Substitutions in a minibinder against ribosomal RNA large subunit methyltransferase H

The target was ribosomal RNA large subunit methyltransferase H from Eubacteriales.

Target sequence: MNIICISPLKKLDSPYAEAVREYEKRLGRYCKIKLFSTKSAPPWSPAAEILTITSGLAGAPMLSSEEFAARLAQYGLNGQTRLHFILADGPAVSENCLSLSHAQLSQPLLTVLLYEQIYRAFRIIHRHSYHK

Starting binder sequence: SKKKAKKLYKKGDKADKKLLKMLEEYPQNEEFMELLAKADKYMVELSKKAKNGESVEEEYAKKAEEVLKEAEKIVQ

The predicted pose of the binder on its target:
Amino acid sequence: MNIICISPLKKLDSPYAEAVREYEKRLGRYCKIKLFSTKSAPPWSPAAEILTITSGLAGAPMLSSEEFAARLAQYGLNGQTRLHFILADGPAVSENCLSLSHAQLSQPLLTVLLYEQIYRAFRIIHRHSYHK
Amino acid sequence: SKKKAKKLYKKGDKADKKLLKMLEEYPQNEEFMELLAKADKYMVELSKKAKNGESVEEEYAKKAEEVLKEAEKIVQ
């Protein structure tokens, strides 16, 4: 599975950049994942599933870590090989929108949380495989 | 004075790295996440002061360690 995360920030500062790199390293055994800025992101593909990521927005659905893991697993079962996470800048209202926190997070913190939740999701998925 | 400033920035950075590590254990803890969000907004304002030429290293180190101490109480 190829995961692309798209941020409105041109770059991520320390200590957030270091945290994201650590999660990216751990995720390498499960998927290909890379963070782009909006300007540097590769062209949109009609074959990609697109999810908008926000925080602190009433009306945006929130998922448990287990529900998020189940959604990622379902993409794999459906043959979806490309997934784009768009980190929303401002109030995001789109068809495929998820809120990761009740708290309104800055872009750097939201990015770290997204990476943590993706890592946690793959840990949950692989636990299910071992548990039957 | 430059040596003292470097020490203070390293002290604050150490506390911030510990806070981000706690995110692995407590991402569902609303009180912890609200604390992180609030602290992050403060650090953004502090960065603006530094860009305007103000000395912020002591305030940064103090605030970062204060937030870490509060976070540890929340998750205890």

No binder was made or assayed, and all structures and outcomes are computed predictions.

The first candidate combined L20R and L23F in the binder's first helix, where Leu20 lay against target Pro15 and Tyr16, and Leu23 against target Val112 and Leu113. It was predicted to be a much poorer binder. No reliable complex emerged, perhaps because a charge and a bulky ring fitted badly on these largely nonpolar surfaces.

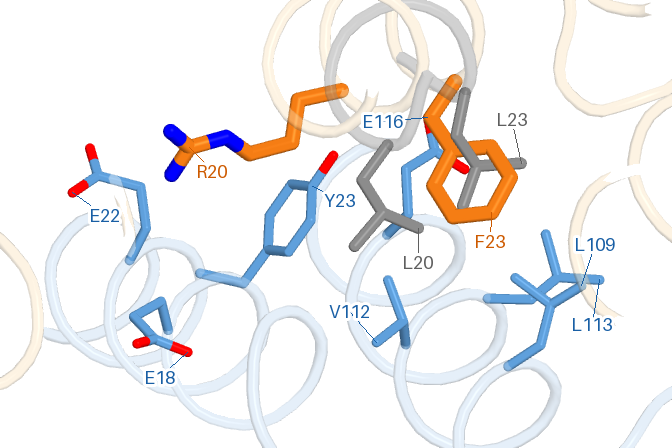
L20R and L23F, with old side chains in gray, new ones in orange and target residues, including Tyr23, Val112 and Leu113, in blue. Dashes in these pictures mark polar contacts in a single prediction; only those that persist from model to model count as bonds in the text.

The next candidate carried E24F and L36A. Binder Glu24 touched target Tyr23, formed a salt bridge with target Arg26 and hydrogen-bonded through its backbone to target Arg120, while Leu36, in the binder's second helix, met target Leu109. The predicted outcome was a large loss of affinity. The binder could not be placed with confidence; alanine may have left target Leu109 uncovered, although E24F could also have contributed.

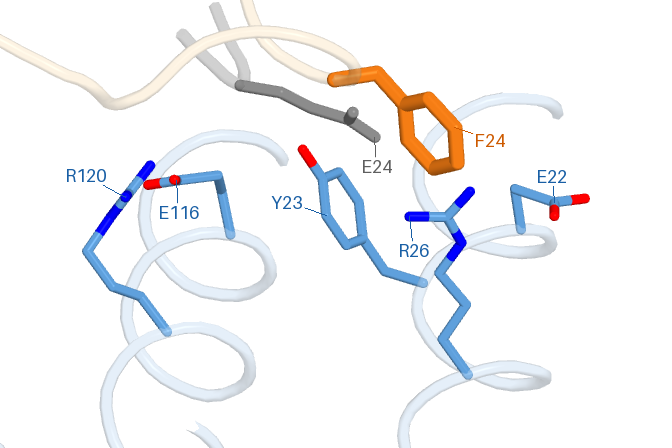
E24F beside target Tyr23, Arg26 and Arg120.

M33N and D40F altered the second helix, where binder Met33 rested on target Leu105 and binder Asp40 hydrogen-bonded to target Tyr16 and Ser106. The pair severely compromised predicted affinity. The binding mode became uncertain, plausibly because a nonpolar contact had turned polar and a polar one had lost its hydrogen-bonding group.

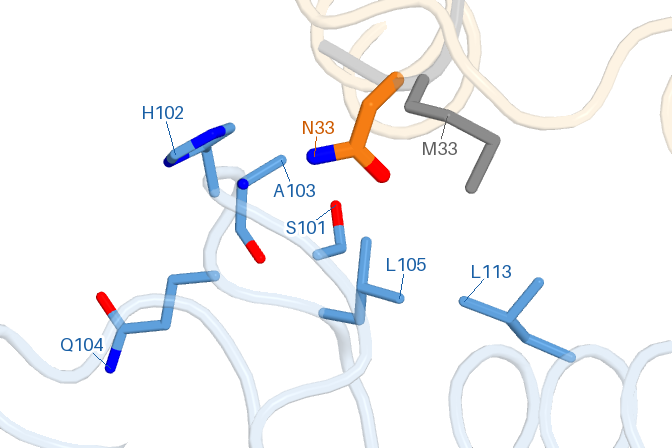
M33N, laid onto the earlier design's pose, near target Leu105 and Leu113.

K17H and L20F replaced binder Lys17, which touched target Pro15 and paired with target Glu18, and binder Leu20, which covered target Pro15 and Tyr16. This variant's modelled binding was weaker than that of the best design so far, still the starting sequence. Binder His17 hydrogen-bonded to target Glu18, and the phenylalanine kept the leucine's partners while adding target Ala19. Polar contacts also appeared elsewhere, so the contacts explained little, though losing the lysine's salt bridge may have mattered.

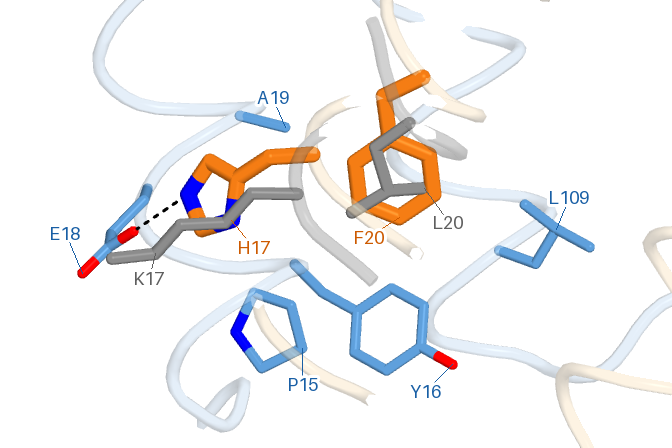
K17H and L20F with target Pro15, Tyr16, Glu18 and Ala19.

E24Q, E30A and M33L changed the binder residues that engaged, respectively, target Tyr23, Arg26 and Arg120, target His102, and target Leu105. Computed affinity stood below that of the best design so far. Binder Gln24 hydrogen-bonded to target Tyr23 and kept the backbone bond but not the salt bridge. Binder Ala30 made no lasting contact, and binder Leu33 lay on target Leu113 instead. Lost contact with the target loop bearing His102 and Leu105 was one possible cause.

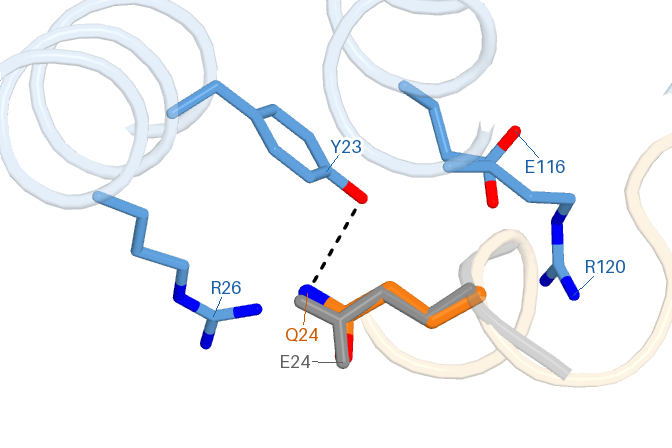
E24Q among target Tyr23, Arg26, Glu116 and Arg120.

E34M, L36V and A37H all fell in the binder's second helix. Glu34 had touched target Ala103, Leu36 had met target Leu109, and Ala37 had only grazed target Ala103, Gln104 and Leu105. The prediction was for a far worse binder. No dependable arrangement was found; histidine may have crowded the target loop, or valine fallen short of target Leu109.

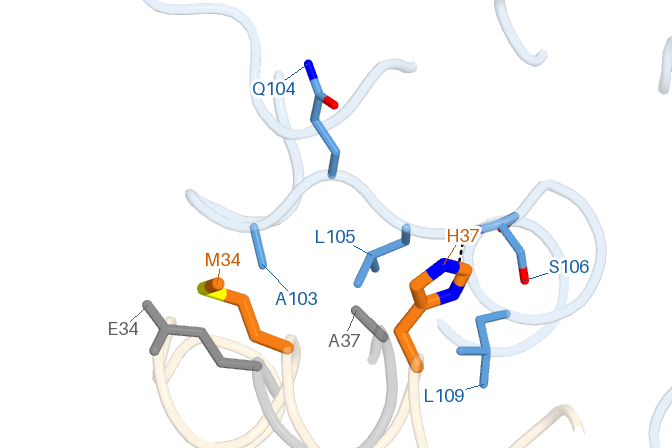
E34M and A37H facing target Ala103, Gln104 and Leu105.

P27S and E34Q replaced Pro27, in the loop between the binder's first two helices, which leaned on target Glu116 and Arg120, and binder Glu34, beside target Ala103. The predicted outcome was a large gain of affinity, and both substitutions were carried forward. Binder Ser27 hydrogen-bonded to target Glu116, Gln117 and Arg120, while binder Gln34 retained the existing contact. A small hydroxyl probably suited this polar patch better than a proline ring, although neither substitution was examined alone.

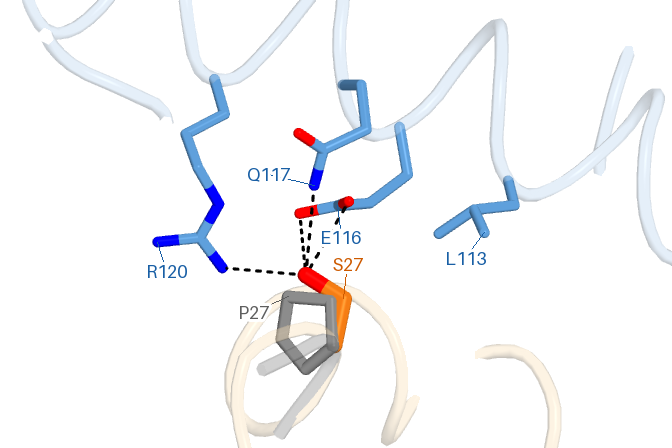
P27S with target Glu116, Gln117 and Arg120.

On this new background, E24P and E30D replaced binder Glu24, bonded to target Arg26 and Arg120, and binder Glu30, which lay against target His102. The substitutions sharply reduced expected affinity. Binder Pro24 kept the backbone bond and reached target Tyr130, but binder Asp30 scarcely met the histidine. Hydrogen bonds were lost from binder Ser27 to target Gln117 and from binder Asp40 to the backbone of target Ser106. Proline may have distorted the end of the helix.

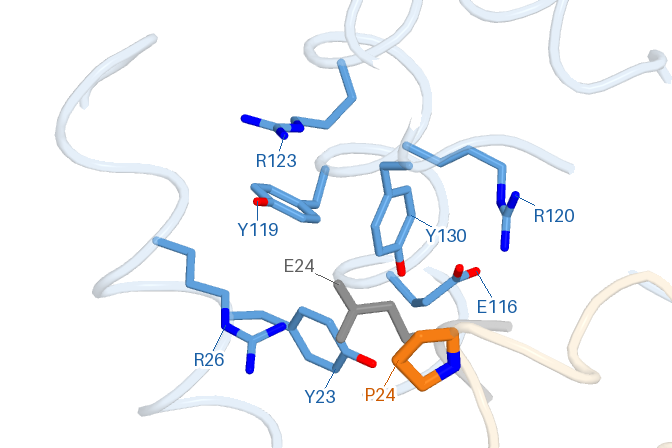
E24P near target Arg26, Arg120 and Tyr130.

L20W and S27L exchanged binder Leu20, now against target Pro15, Tyr16 and Ala19, and binder Ser27, bonded to target Glu116, Gln117 and Arg120. Binding of this variant was modelled as far weaker than that of the best design so far. Its position on the target was unresolved. Leucine could not supply serine's side-chain hydrogen bonds, and tryptophan was possibly too large.

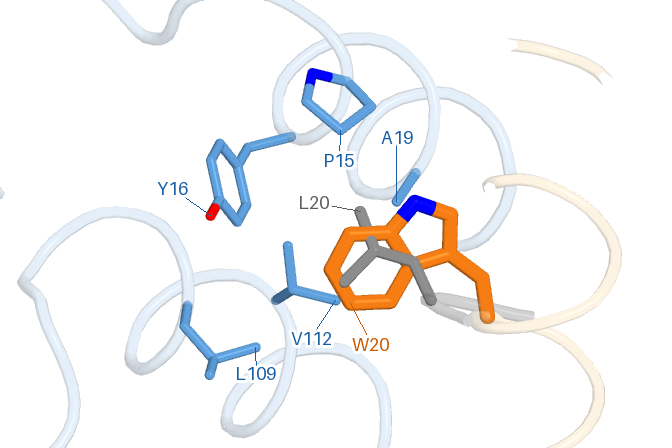
L20W beside target Pro15, Tyr16 and Ala19.

Q28H, E30Q and D40L came next. Gln28, in the binder's loop, had hydrogen-bonded to target Ser65, binder Glu30 had touched target His102, and binder Asp40 had bonded to target Ser106 while contacting target Leu109. Predicted affinity fell below that of the best design so far. Binder His28 found no stable partner, binder Gln30 stayed in contact, and binder Leu40 lay on target Tyr16 and Leu109. Binder Ser27 also lost its bond to target Arg120, and the new packing apparently did not repay the missing hydrogen bonds.

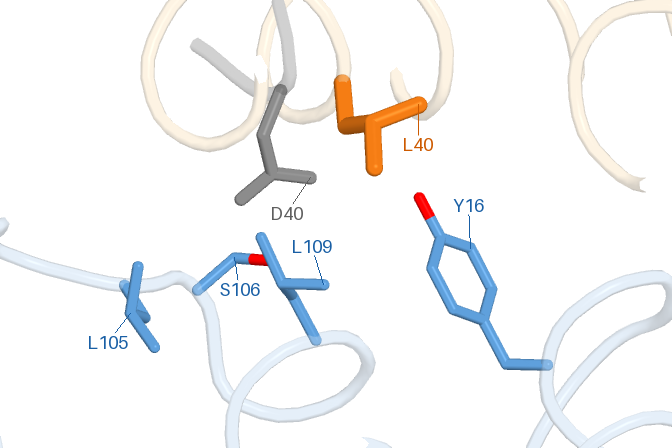
D40L with target Tyr16, Ser106 and Leu109.

M33Y and Q34M replaced binder Met33, seated on target Leu105 and Leu113, and binder Gln34, against target Ala103. The candidate was computed to be a much worse binder. Binder Tyr33 touched target Ser101 and Leu113 but left Leu105, and binder Met34 only brushed the alanine. The rigid ring may have displaced the helix, since binder Asp40 also lost its bond to the backbone of target Ser106.

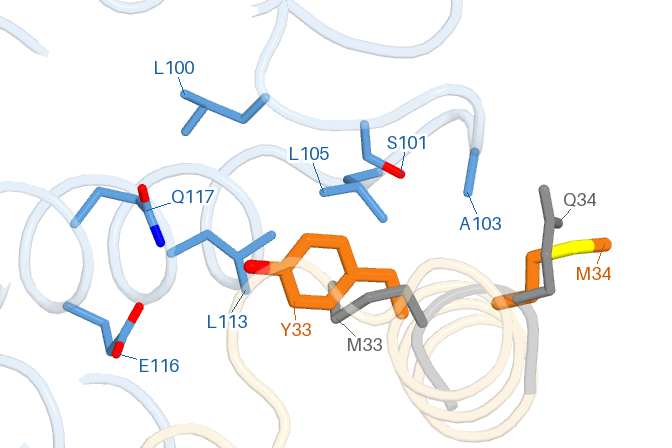
M33Y and Q34M near target Ser101, Ala103, Leu105 and Leu113.

L20K and E25P changed the binder's first helix, where Leu20 covered target Pro15, Tyr16 and Ala19 and Glu25 hardly reached target Arg120. A large loss of affinity was predicted. No trustworthy complex resulted, which could reflect a charge on a nonpolar patch, a proline disrupting the helix, or both.

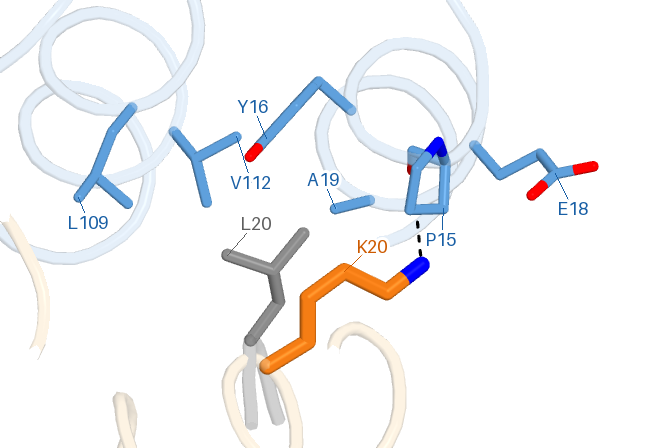
L20K facing target Pro15, Tyr16 and Ala19.

D13V, D16M and E24G removed three acidic side chains from the binder's first helix. Asp13 had hydrogen-bonded to target Ser14, Asp16 had touched target Pro15, and Glu24 had bonded to target Arg26 and Arg120. Together the substitutions raised predicted affinity, and all were carried forward. Binder Val13 met target Pro15, binder Met16 covered target Pro15 and Tyr16, and the backbone of binder Gly24 bonded to target Tyr23 and Arg120. Broader nonpolar coverage was a plausible reason, though no substitution was isolated. The salt bridge to target Arg26 was evidently dispensable here.

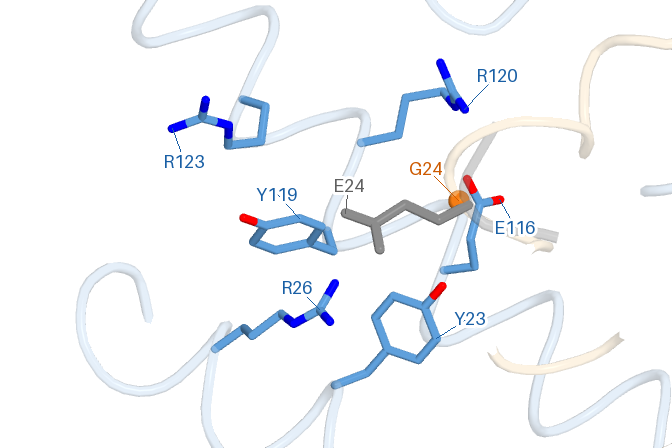
E24G among target Tyr23, Arg26 and Arg120.

V44S and V56A replaced Val44, in the binder's second helix, which skimmed target Ser106, and binder Val56, further along the chain and without a regular partner. The variant's expected binding was weaker than that of the best design so far. Neither new residue held a contact, while binder Asp40 gained a hydrogen bond to target Tyr16 and lost packing against target Ser106. These small shifts offered no clear explanation.

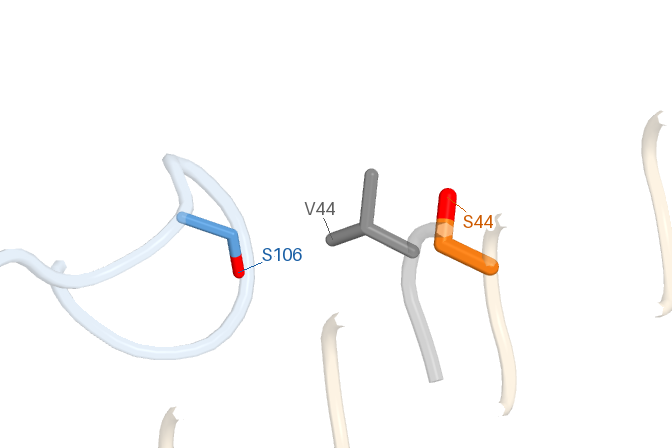
V44S beside target Ser106.

V44S was then paired with E57L, replacing the same valine near target Ser106 and binder Glu57, which had no persistent target contact. Modelled affinity stood below that of the best design so far. Neither replacement engaged the target, and binder Asp40 again bonded to target Tyr16. The shared V44S was a natural suspect, but the contacts did not account for the loss.

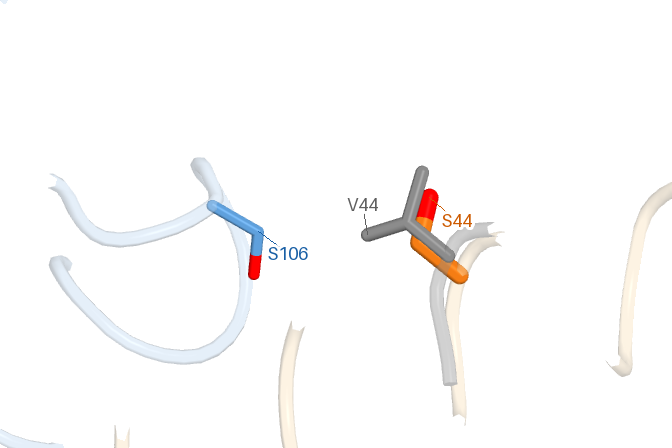
V44S, from the candidate with E57L, near target Ser106.

K21A and D40S replaced Lys21, in the binder's first helix and without a lasting partner, and binder Asp40, which bonded to target Ser106 and touched target Leu109. The predicted outcome was essentially unchanged affinity, and the pair was not adopted. Binder Ser40 hydrogen-bonded to target Tyr16 and Ser106 and still met the leucine. New contacts with target Ala103, Gln104 and Leu105 may have offset those lost by binder Gly24 and Gln28.

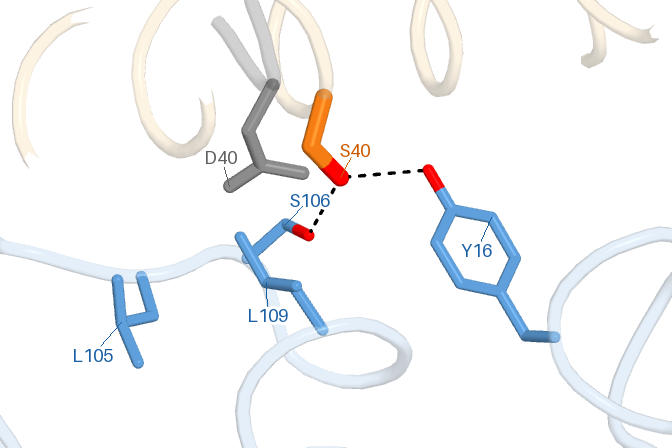
D40S with target Tyr16, Ser106 and Leu109.

The best design overall carried D13V, D16M, E24G, P27S and E34Q. It had a confidently modelled interface and was predicted to bind far better than the starting design.

Final binder sequence: SKKKAKKLYKKGVKAMKKLLKMLGEYSQNEEFMQLLAKADKYMVELSKKAKNGESVEEEYAKKAEEVLKEAEKIVQ

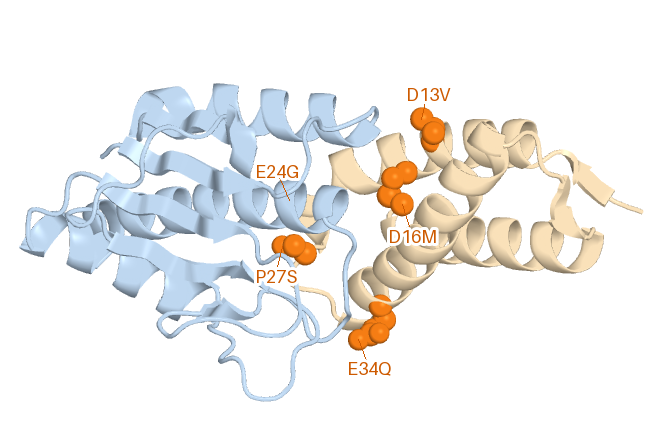
The final complex, with the target in pale blue, the binder in pale orange and side chains that differ from the start as orange spheres.

The predictions favored nonpolar side chains on two target surfaces. Binder Val13, Met16 and Leu20, flanked by Lys17, covered the patch formed by target Pro15, Tyr16 and Ala19, while binder Leu23, Met33 and Leu36 covered target Leu109, Val112 and Leu113. Around these they favored hydrogen bonds: from the backbone of binder Gly24 to target Tyr23 and Arg120, from a small hydroxyl at binder position 27 to target Glu116 and Arg120, and from binder Gln28 to target Ser65. At binder position 40, a short polar residue, aspartate or serine, suited target Ser106.

The predictions disfavored binders with charged or aromatic residues at position 20, a replacement for Met33, shorter side chains at 36, large nonpolar residues at 27 or 40, serine at 44, or proline at the end of the first helix. Because every candidate combined substitutions, each preference for a single position remained an inference.